# A nanobody against a ribonuclease P protein

The target is the protein component of ribonuclease P from Kallipyga, possibly a single domain of it. Its site centres on an exposed strand, with neighbouring loops and helices forming the rim.

Target sequence: MDGKQTWPQEVRLRKNEDFNRVYRKGKSAFNRDFQIVGCKNSGGSTRFGISLSKKFGKAHDRNRMKRQIKEIIRQNRESFPRGFDFVILPRLKAKEQNYQWLEKSLFHCLSFWSPKKQ

Starting binder, a 124-residue nanobody (VHH): QVQLQESGGGLVQAGGSLRLSCTVSGRTSSDYIIGWFRQAAGKGREFVAAMFSDGGNSYHTDSVKGRFTISKDSAKNTMYLQMNSLKPEDTAVYYCAHERLFGVIQAEEAYANWGQGTQVTVSS

The predicted pose of the binder on its target:
């Protein structure tokens, strides 16, 4: 098991009710590749979820996208605001992009959510 | 170019209901955001609700939560704003709008193409 490459359990959104709370209460930013929704949590550690619609593609496509986004987040956790729950929703165009582009695009999207991070 | 047409506005008494329609035509992807905004006389345009075209997440401003519901008829490429329990304060011209390329979903700057607007008047 590669613990350096995986999300710790405490930083993962897992329950549908947590995703739904973020959608209901959260501020939402978007670009062509992503939507990012985030809302303040009561914990302290920022948590992340990834949601992909069936229209995104086959299971292989969805799993590949999830792995890429998890790695982007793992490498850049300190660039996210602390004390928030985030849901990352890749749009269809994201499937066409390589890792380096996805990383830039994710933080471009975050810049509309959190303008302090340029 | 994307074109938008609102319909369904009118005069209604407080407590009543209306359903607005926004029909999307022209060259658009299968994945876009439609927002609803409203503008009361003498005021700026304010966000009401928004939805992704794939029927996914929707967003509502606090003053309309529980009263307004946004939905989509994918067969007609039409989005709806169901407005229940209407109040005189809901009186405004309602616009639908198609996303720009990026921004905050609740901000009017995130939208490039706008419809002509449909008047909603709620009498007390």
């Amino acid at each position: 098991m590669d613990g350096k490459q995986t999300w710790p359990q405490e930083v993962r959104l897992r329950k549908n009710e947590d995703f739904n709370r973020v959608y209901r209460k959260g501020k939402s930013a978007f670009n062509r590749d992503f939507q990012i929704v985030g809302c303040k949590n009561s914990g302290g550690s920022t948590r992340f979820g990834i949601s992909l619609s069936k229209k995104f593609g086959k299971a292989h496509d969805r799993n590949r996208m999830k792995r890429q986004i998890k790695e982007i987040i793992r490498q850049n956790r300190e660039s996210f605001p602390r004390g928030f729950d985030f849901v990352i929703l890749p749009r269809l165009k994201a499937k066409e992009q390589n890792y380096q582009w996805l990383e830039k695009s994710l933080f471009h999207c975050l810049s509309f959510w959190s303008p302090k991070k340029q | 170019q994307v074109q938008l047409q609102e319909s369904g506005g009118g005069l209604v008494q407080a407590g009543g209901s209306l359903r607005l329609s926004c029909t999307v035509s022209g060259r658009t992807s299968s994945d876009y955001i439609i927002g609803w905004f409203r503008q009361a006389a003498g005021k700026g345009r304010e966000f009401v609700a928004a939805m992704f075209s794939d029927g996914g997440n929707s967003y509502h401003t606090d003053s309309v939560k529980g009263r307004f519901t946004i939905s989509k008829d994918s067969a007609k490429n039409t989005m709806y704003l169901q407005m229940n329990s209407l109040k005189p304060e809901d009186t405004a011209v309602y616009y639908c709008a198609h996303e720009r390329l990026f921004g905050v979903i609740q901000a009017e700057e995130a939208y490039a193409n706008w419809g002509q607007g449909t008047q909603v008047t709620v009498s007390s």

Numbering is sequential along each chain, without an antibody scheme. All structures and effects here are computed predictions, and no binding has been measured.

At the start, binder G103 and I105 in CDR3 form backbone hydrogen bonds with target F30 and S28. Binder D31 and E99 make salt bridges to target R91, while CDR2 meets target Y23, Q35 and K55. Every swap is in the binder and is made on the current lead, initially this design.

## The CDR loops and the target strand

The candidate bearing I33Y/D54A/N57Q is predicted to engage the target far less tightly than the current lead. Binder I33, D54 and N57 lie against target F30, K55 and Y23 respectively, but the candidate has no reliable placement. Tyrosine may crowd target F30, though the swaps cannot be separated.

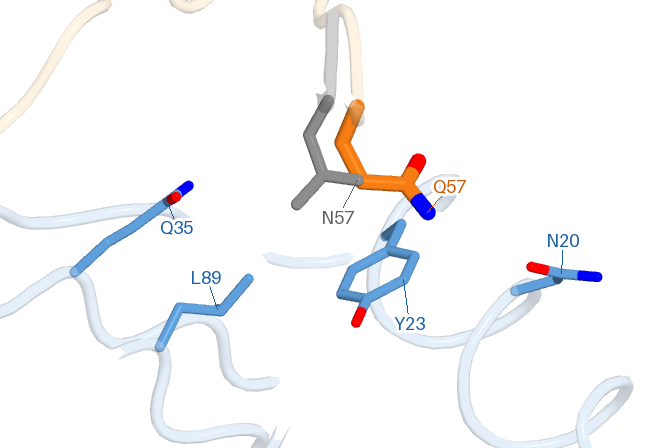
N57Q near target Y23, Q35 and L89, overlaid on the earlier pose, with the old side chain gray, the new one orange and target residues blue. Dashes in these pictures mark polar contacts in a single prediction; a bond that most other predictions lack is treated as absent in the text.

In a word, the prediction for G103K/Q106E is worse, and by a wide margin. Binder Q106 only grazes target G26 and S28, whereas G103 bonds to the backbone of target F30. No dependable complex emerges, perhaps because that close approach leaves no room for lysine.

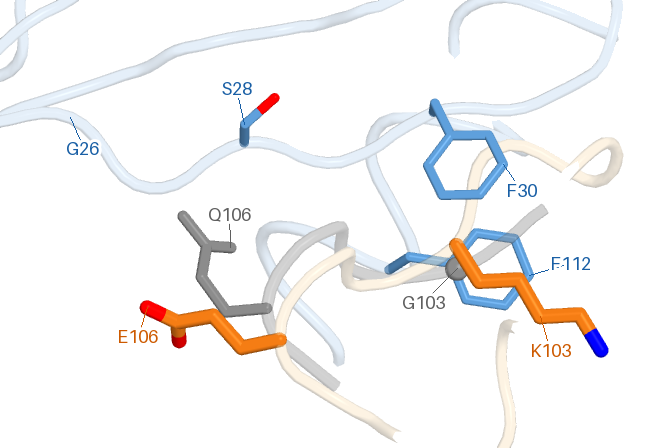
G103K/Q106E overlaid on the earlier pose, near target G26, S28 and F30.

Candidate D31E/N57K/G103S is annotated as strongly affinity-lowering in the prediction, with its position on the target unresolved. Glutamate keeps the charge facing target R91 but lengthens its reach, and lysine adds positive charge near a basic surface. Even serine may disturb the backbone pairing at binder position 103.

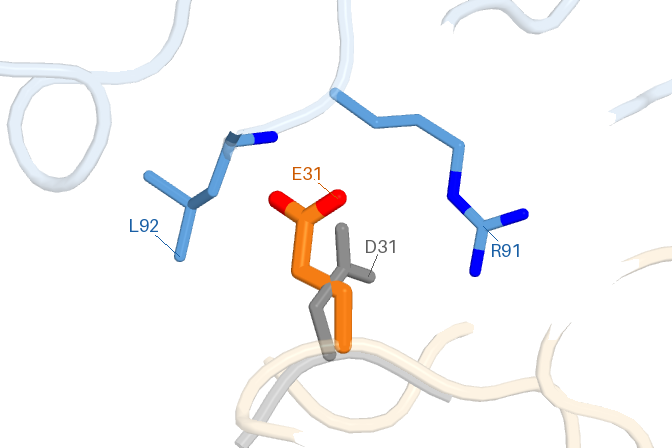
D31E overlaid on the earlier pose, beside target R91 and L92.

Following I33L/D54I/L101P, predicted affinity increases greatly, and this candidate becomes the current lead. Binder L33 keeps the contact with target F30. Binder I54 reaches target L92 as well as K55, plausibly because a hydrocarbon side chain suits both leucine and the lysine stem. Binder P101 still rests against target R32 and adds a backbone hydrogen bond to it, perhaps by holding the loop in shape.

Binder Y59 and I105 also gain packing against target Q35, while binder D31 loses its backbone hydrogen bond to target R91. The credit belongs to the three swaps together.

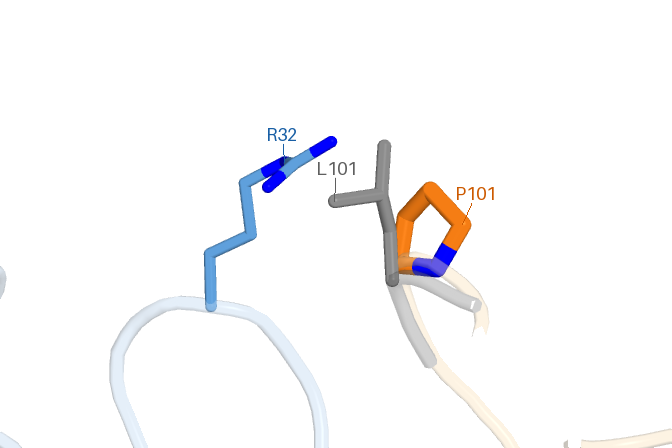
L101P beside target R32.

## CDR3 between target S28 and F112

I'd call Y59S/F102Y/G103V a heavy loser for predicted binding, and its docking is uncertain. Serine removes the binder ring that covers target S28, Q35 and V37. Valine puts a branched side chain at the backbone link to target F30. Either could matter more than the hydroxyl added at binder position 102.

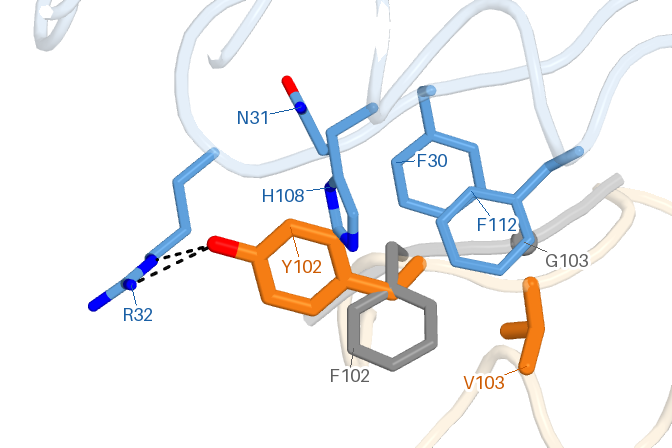
F102Y/G103V with target F30, N31, H108 and F112.

The binder bearing F102Y/I105T is predicted to engage the target more tightly than the current lead, and replaces it. Binder Y102 keeps the ring contacts with target N31, H108 and F112, so it is unlikely to explain the previous loss alone. Binder T105 gives up packing against target F30 and Q35, but keeps the backbone pairing with target S28 and adds hydrogen bonds to that residue's side chain and backbone. A small hydroxyl-bearing residue seems well matched here, although neither swap is isolated.

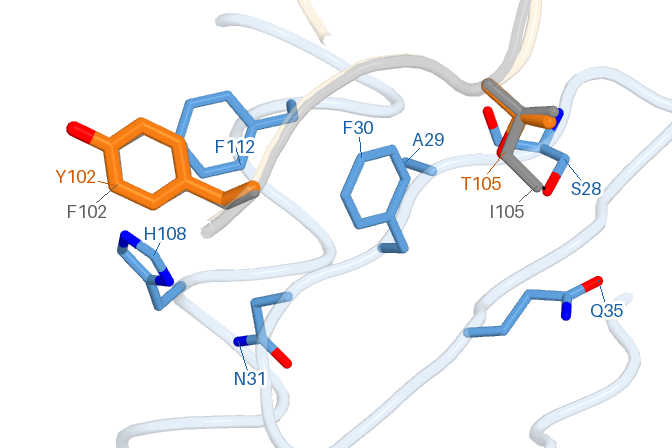
F102Y/I105T with target S28, F30, N31, H108 and F112.

## The R91 loop and the sheet face

My one-word summary of D31G/Y32I is worse, as modelled. In the current lead, binder D31 forms a salt bridge with target R91 and a hydrogen bond to the backbone of target L92. Glycine loses both, the likeliest cause, since binder position 32 only brushes target R91 before and after. CDR2 contacts also shift, with binder Y59 leaving target Q35 and V37.

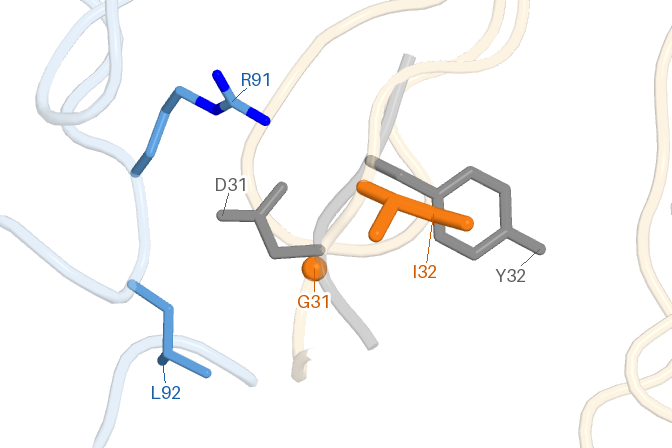
D31G/Y32I beside target R91 and L92.

Candidate N57L/Y59W/Q106N is annotated with a large predicted loss of affinity and has no trustworthy pose. Binder N57 and Q106 are marginal contacts, but Y59 lies among target Y23, S28, Q35 and V37 and hydrogen-bonds to Q35. Tryptophan is larger and lacks the hydroxyl, so it may fit poorly.

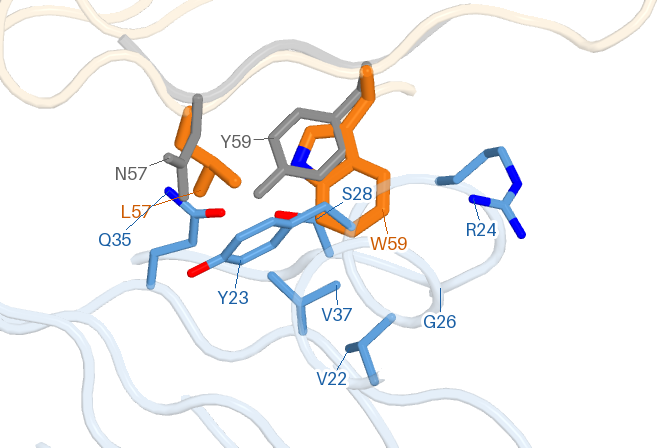
Y59W/N57L overlaid on the earlier pose, near target Y23, S28, Q35 and V37.

Predicted affinity following Y32T/Y102H is roughly maintained, and the current lead stays. Binder T32 skims target R91 as tyrosine does. Binder H102 retains target N31, H108 and F112, suggesting that a smaller polar ring can serve this patch.

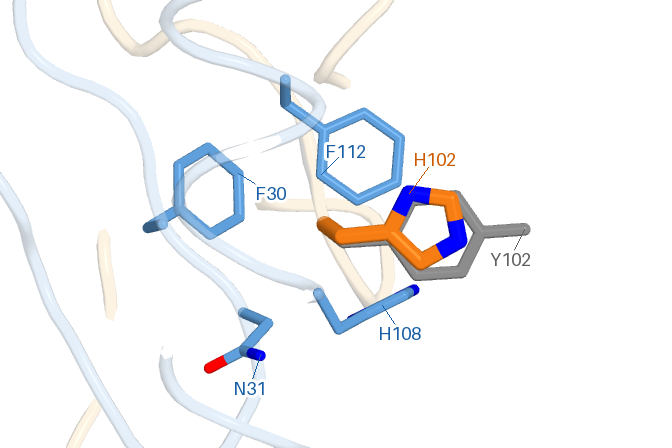
Y102H with target N31, H108 and F112.

I'd rate L33I/I54D/Y102R a major loser for modelled binding. The first two swaps restore starting residues. Binder I33 still meets target F30, but D54 loses target K55 and L92 and merely grazes S53, so opposite charge alone does not appear to secure the lysine. Binder R102 keeps tyrosine's partners, though its charge may suit them poorly. Binder F52 and Y59 also lose packing against target F30 and Q35 respectively.

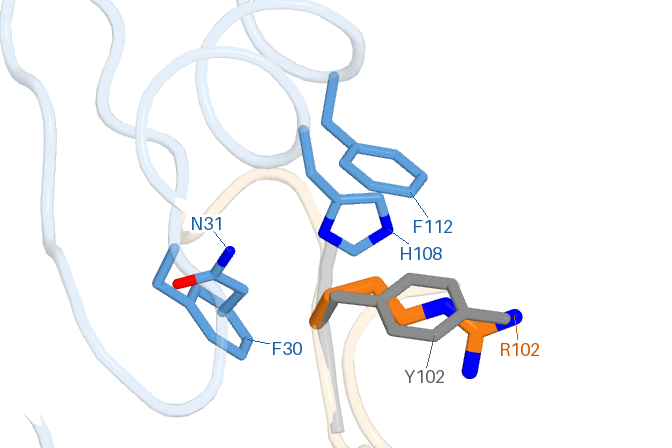
Y102R with target N31, H108 and F112.

With F52D/N57W, the binder is expected to engage the target less tightly than the current lead. Binder F52 spans target F30, Q35 and R91, whereas aspartate makes no lasting contact despite the nearby arginine. Binder W57 gains target S28, Q35 and L89, and E99 gains a salt bridge to target R32. These apparently fail to offset the missing phenyl ring, binder Y59's lost hold on target Q35 and binder D31's lost packing against target R91.

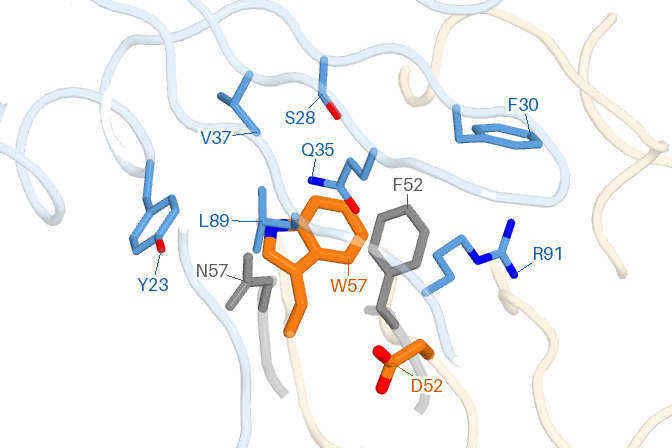
N57W/F52D with target S28, F30, Q35, L89 and R91.

## Around target F30

The short verdict on Y32T/L33D/G103E is much worse in the prediction, with no settled binding mode. Y32T appears in an earlier neutral candidate, which points toward the other swaps. Both put carboxylates beside hydrophobic target F30, one replacing leucine and the other the backbone-paired glycine.

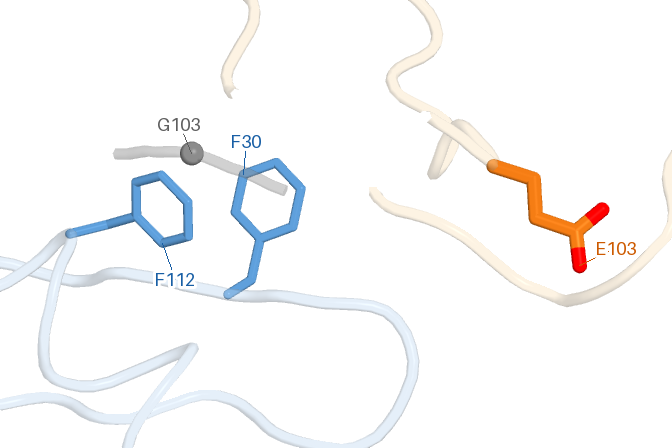
G103E overlaid on the earlier pose, near target F30 and F112.

Candidate E99Q/R100A/P101L is annotated as sharply affinity-lowering by computation, and cannot be placed with confidence. Glutamine removes the charge behind binder E99's salt bridge to target R91, and leucine undoes the proline that bonds to target R32. Binder R100 hardly meets target F30, though it could support the loop.

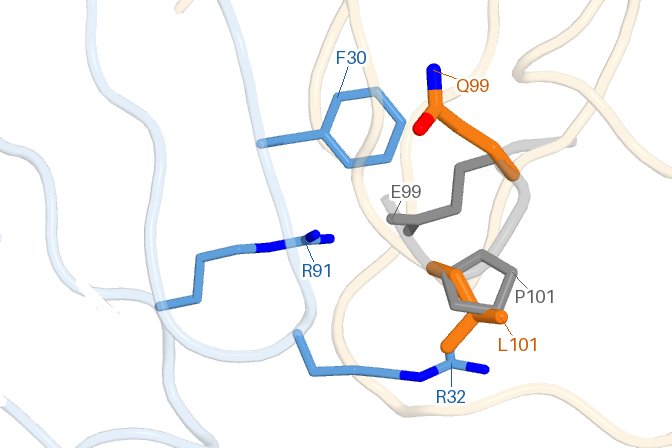
P101L/E99Q overlaid on the earlier pose, near target F30, R32 and R91.

Modelled affinity following S30G/S58G/Y102F decreases steeply. Binder F102 keeps target N31 and F112 but loses H108, while binder I54 loses target L92 and Y59 loses target V37. The serines contribute little direct contact, and phenylalanine reaches target H108 in earlier designs, so the contacts leave the size of this drop unexplained. The added glycines may loosen the loops.

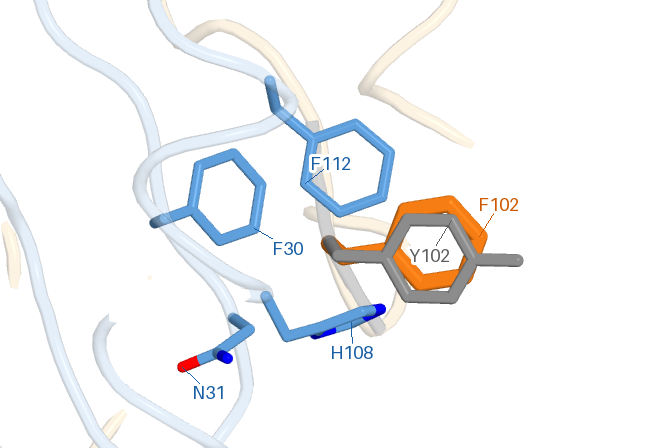
Y102F with target N31, H108 and F112.

I'd call L33E/F52W/T105L a big loser for expected binding, with no convincing complex. Glutamate brings charge to target F30, tryptophan enlarges the ring between target F30, Q35 and R91, and leucine removes the hydroxyl bonding to target S28. Any of these could be responsible.

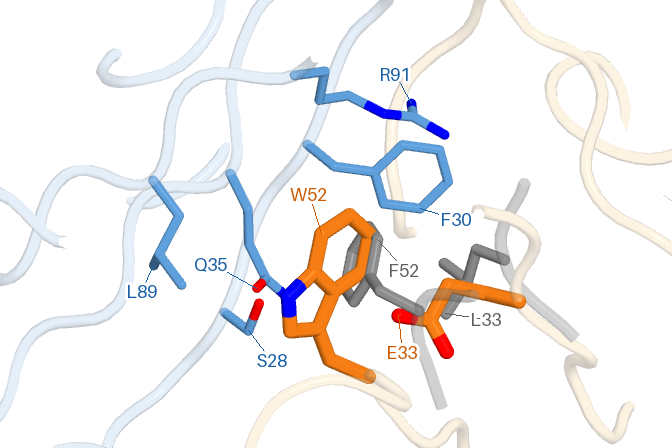
F52W/L33E with target F30, Q35 and R91.

## CDR1 and CDR2 at the rim

The binder bearing Y32W/I54L is predicted to engage the target about as tightly as the current lead, which is retained. Binder W32 remains peripheral to target R91. Binder L54 keeps target K55 and L92, adding contact with R91 and a backbone hydrogen bond to S53. Either branched hydrocarbon seems acceptable here.

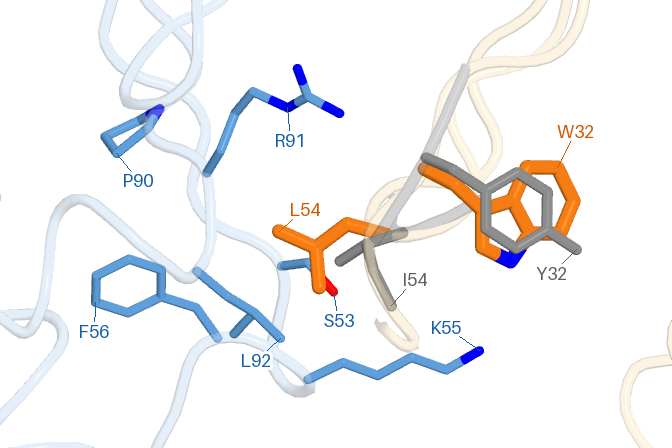
I54L/Y32W with target S53, K55, R91 and L92.

Summed up briefly, I54P/Y59F/V104Y is predicted to be far worse. Binder P54 keeps target K55 and L92, and Y104 adds target S28 to valine's contact with K27. Binder F59 preserves the ring contacts but cannot hydrogen-bond to target Q35, and binder D31 loses packing against target R91. The missing hydroxyl is a plausible cause, as is a CDR2 shape altered by proline.

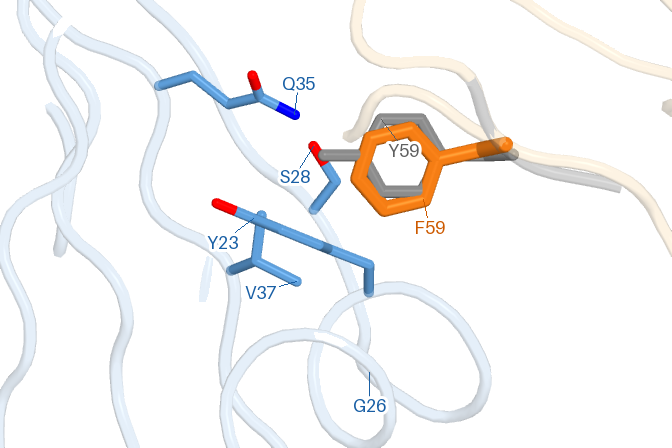
Y59F among target Y23, S28, Q35 and V37.

Candidate S30P/D31A/S58L is annotated as strongly affinity-lowering in the model. Binder positions 30 and 58 still make little or no contact. Binder A31 loses the salt bridge to target R91 and the hydrogen bond to target L92, echoing the glycine swap there. Binder K65 also ends up close to the like-charged target R24, which may add repulsion.

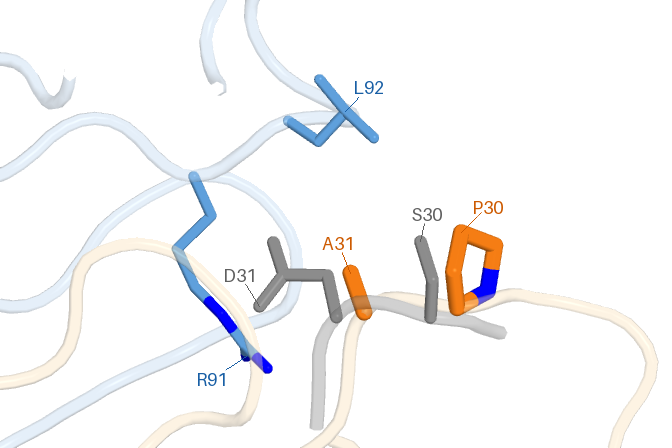
D31A/S30P beside target R91 and L92.

## The assembled interface

The best design overall carries I33L/D54I/L101P/F102Y/I105T. It is predicted to bind far better than the start, with a confidently modelled interface.

Final sequence: QVQLQESGGGLVQAGGSLRLSCTVSGRTSSDYLIGWFRQAAGKGREFVAAMFSIGGNSYHTDSVKGRFTISKDSAKNTMYLQMNSLKPEDTAVYYCAHERPYGVTQAEEAYANWGQGTQVTVSS

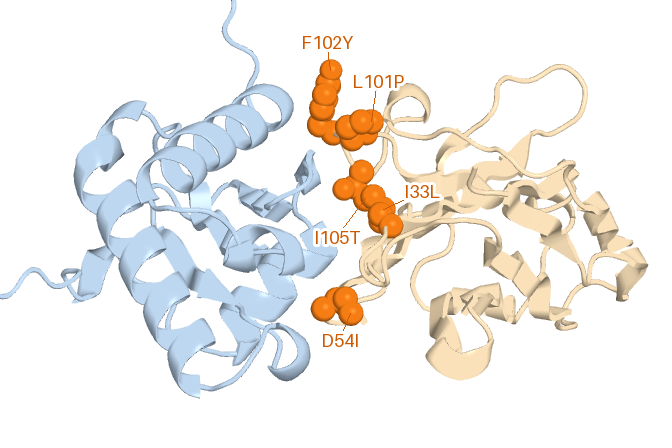
The whole final complex, with the target pale blue, the binder pale orange and side chains that differ from the start as orange spheres.

The predictions favor a CDR3 that pairs its backbone with target S28, F30 and R32, using binder T105, G103 and P101. Threonine adds side-chain hydrogen bonds, and every candidate replacing the glycine fares badly, though always alongside other swaps. Binder position 102 suits tyrosine, or apparently histidine, against target N31, H108 and F112.

They also favor hydrophobic binder L33 and F52 around target F30, acidic D31 and E99 at target R91, and isoleucine or leucine at binder position 54 against target K55 and L92. Binder Y59 supplies both a ring and a hydroxyl at target Q35, while binder position 32 appears permissive.

On these predictions, avoid new charges beside target F30, removal of the acids facing target R91, any side chain at binder position 103, and larger rings at binder positions 52 and 59. These are inferences from combined swaps.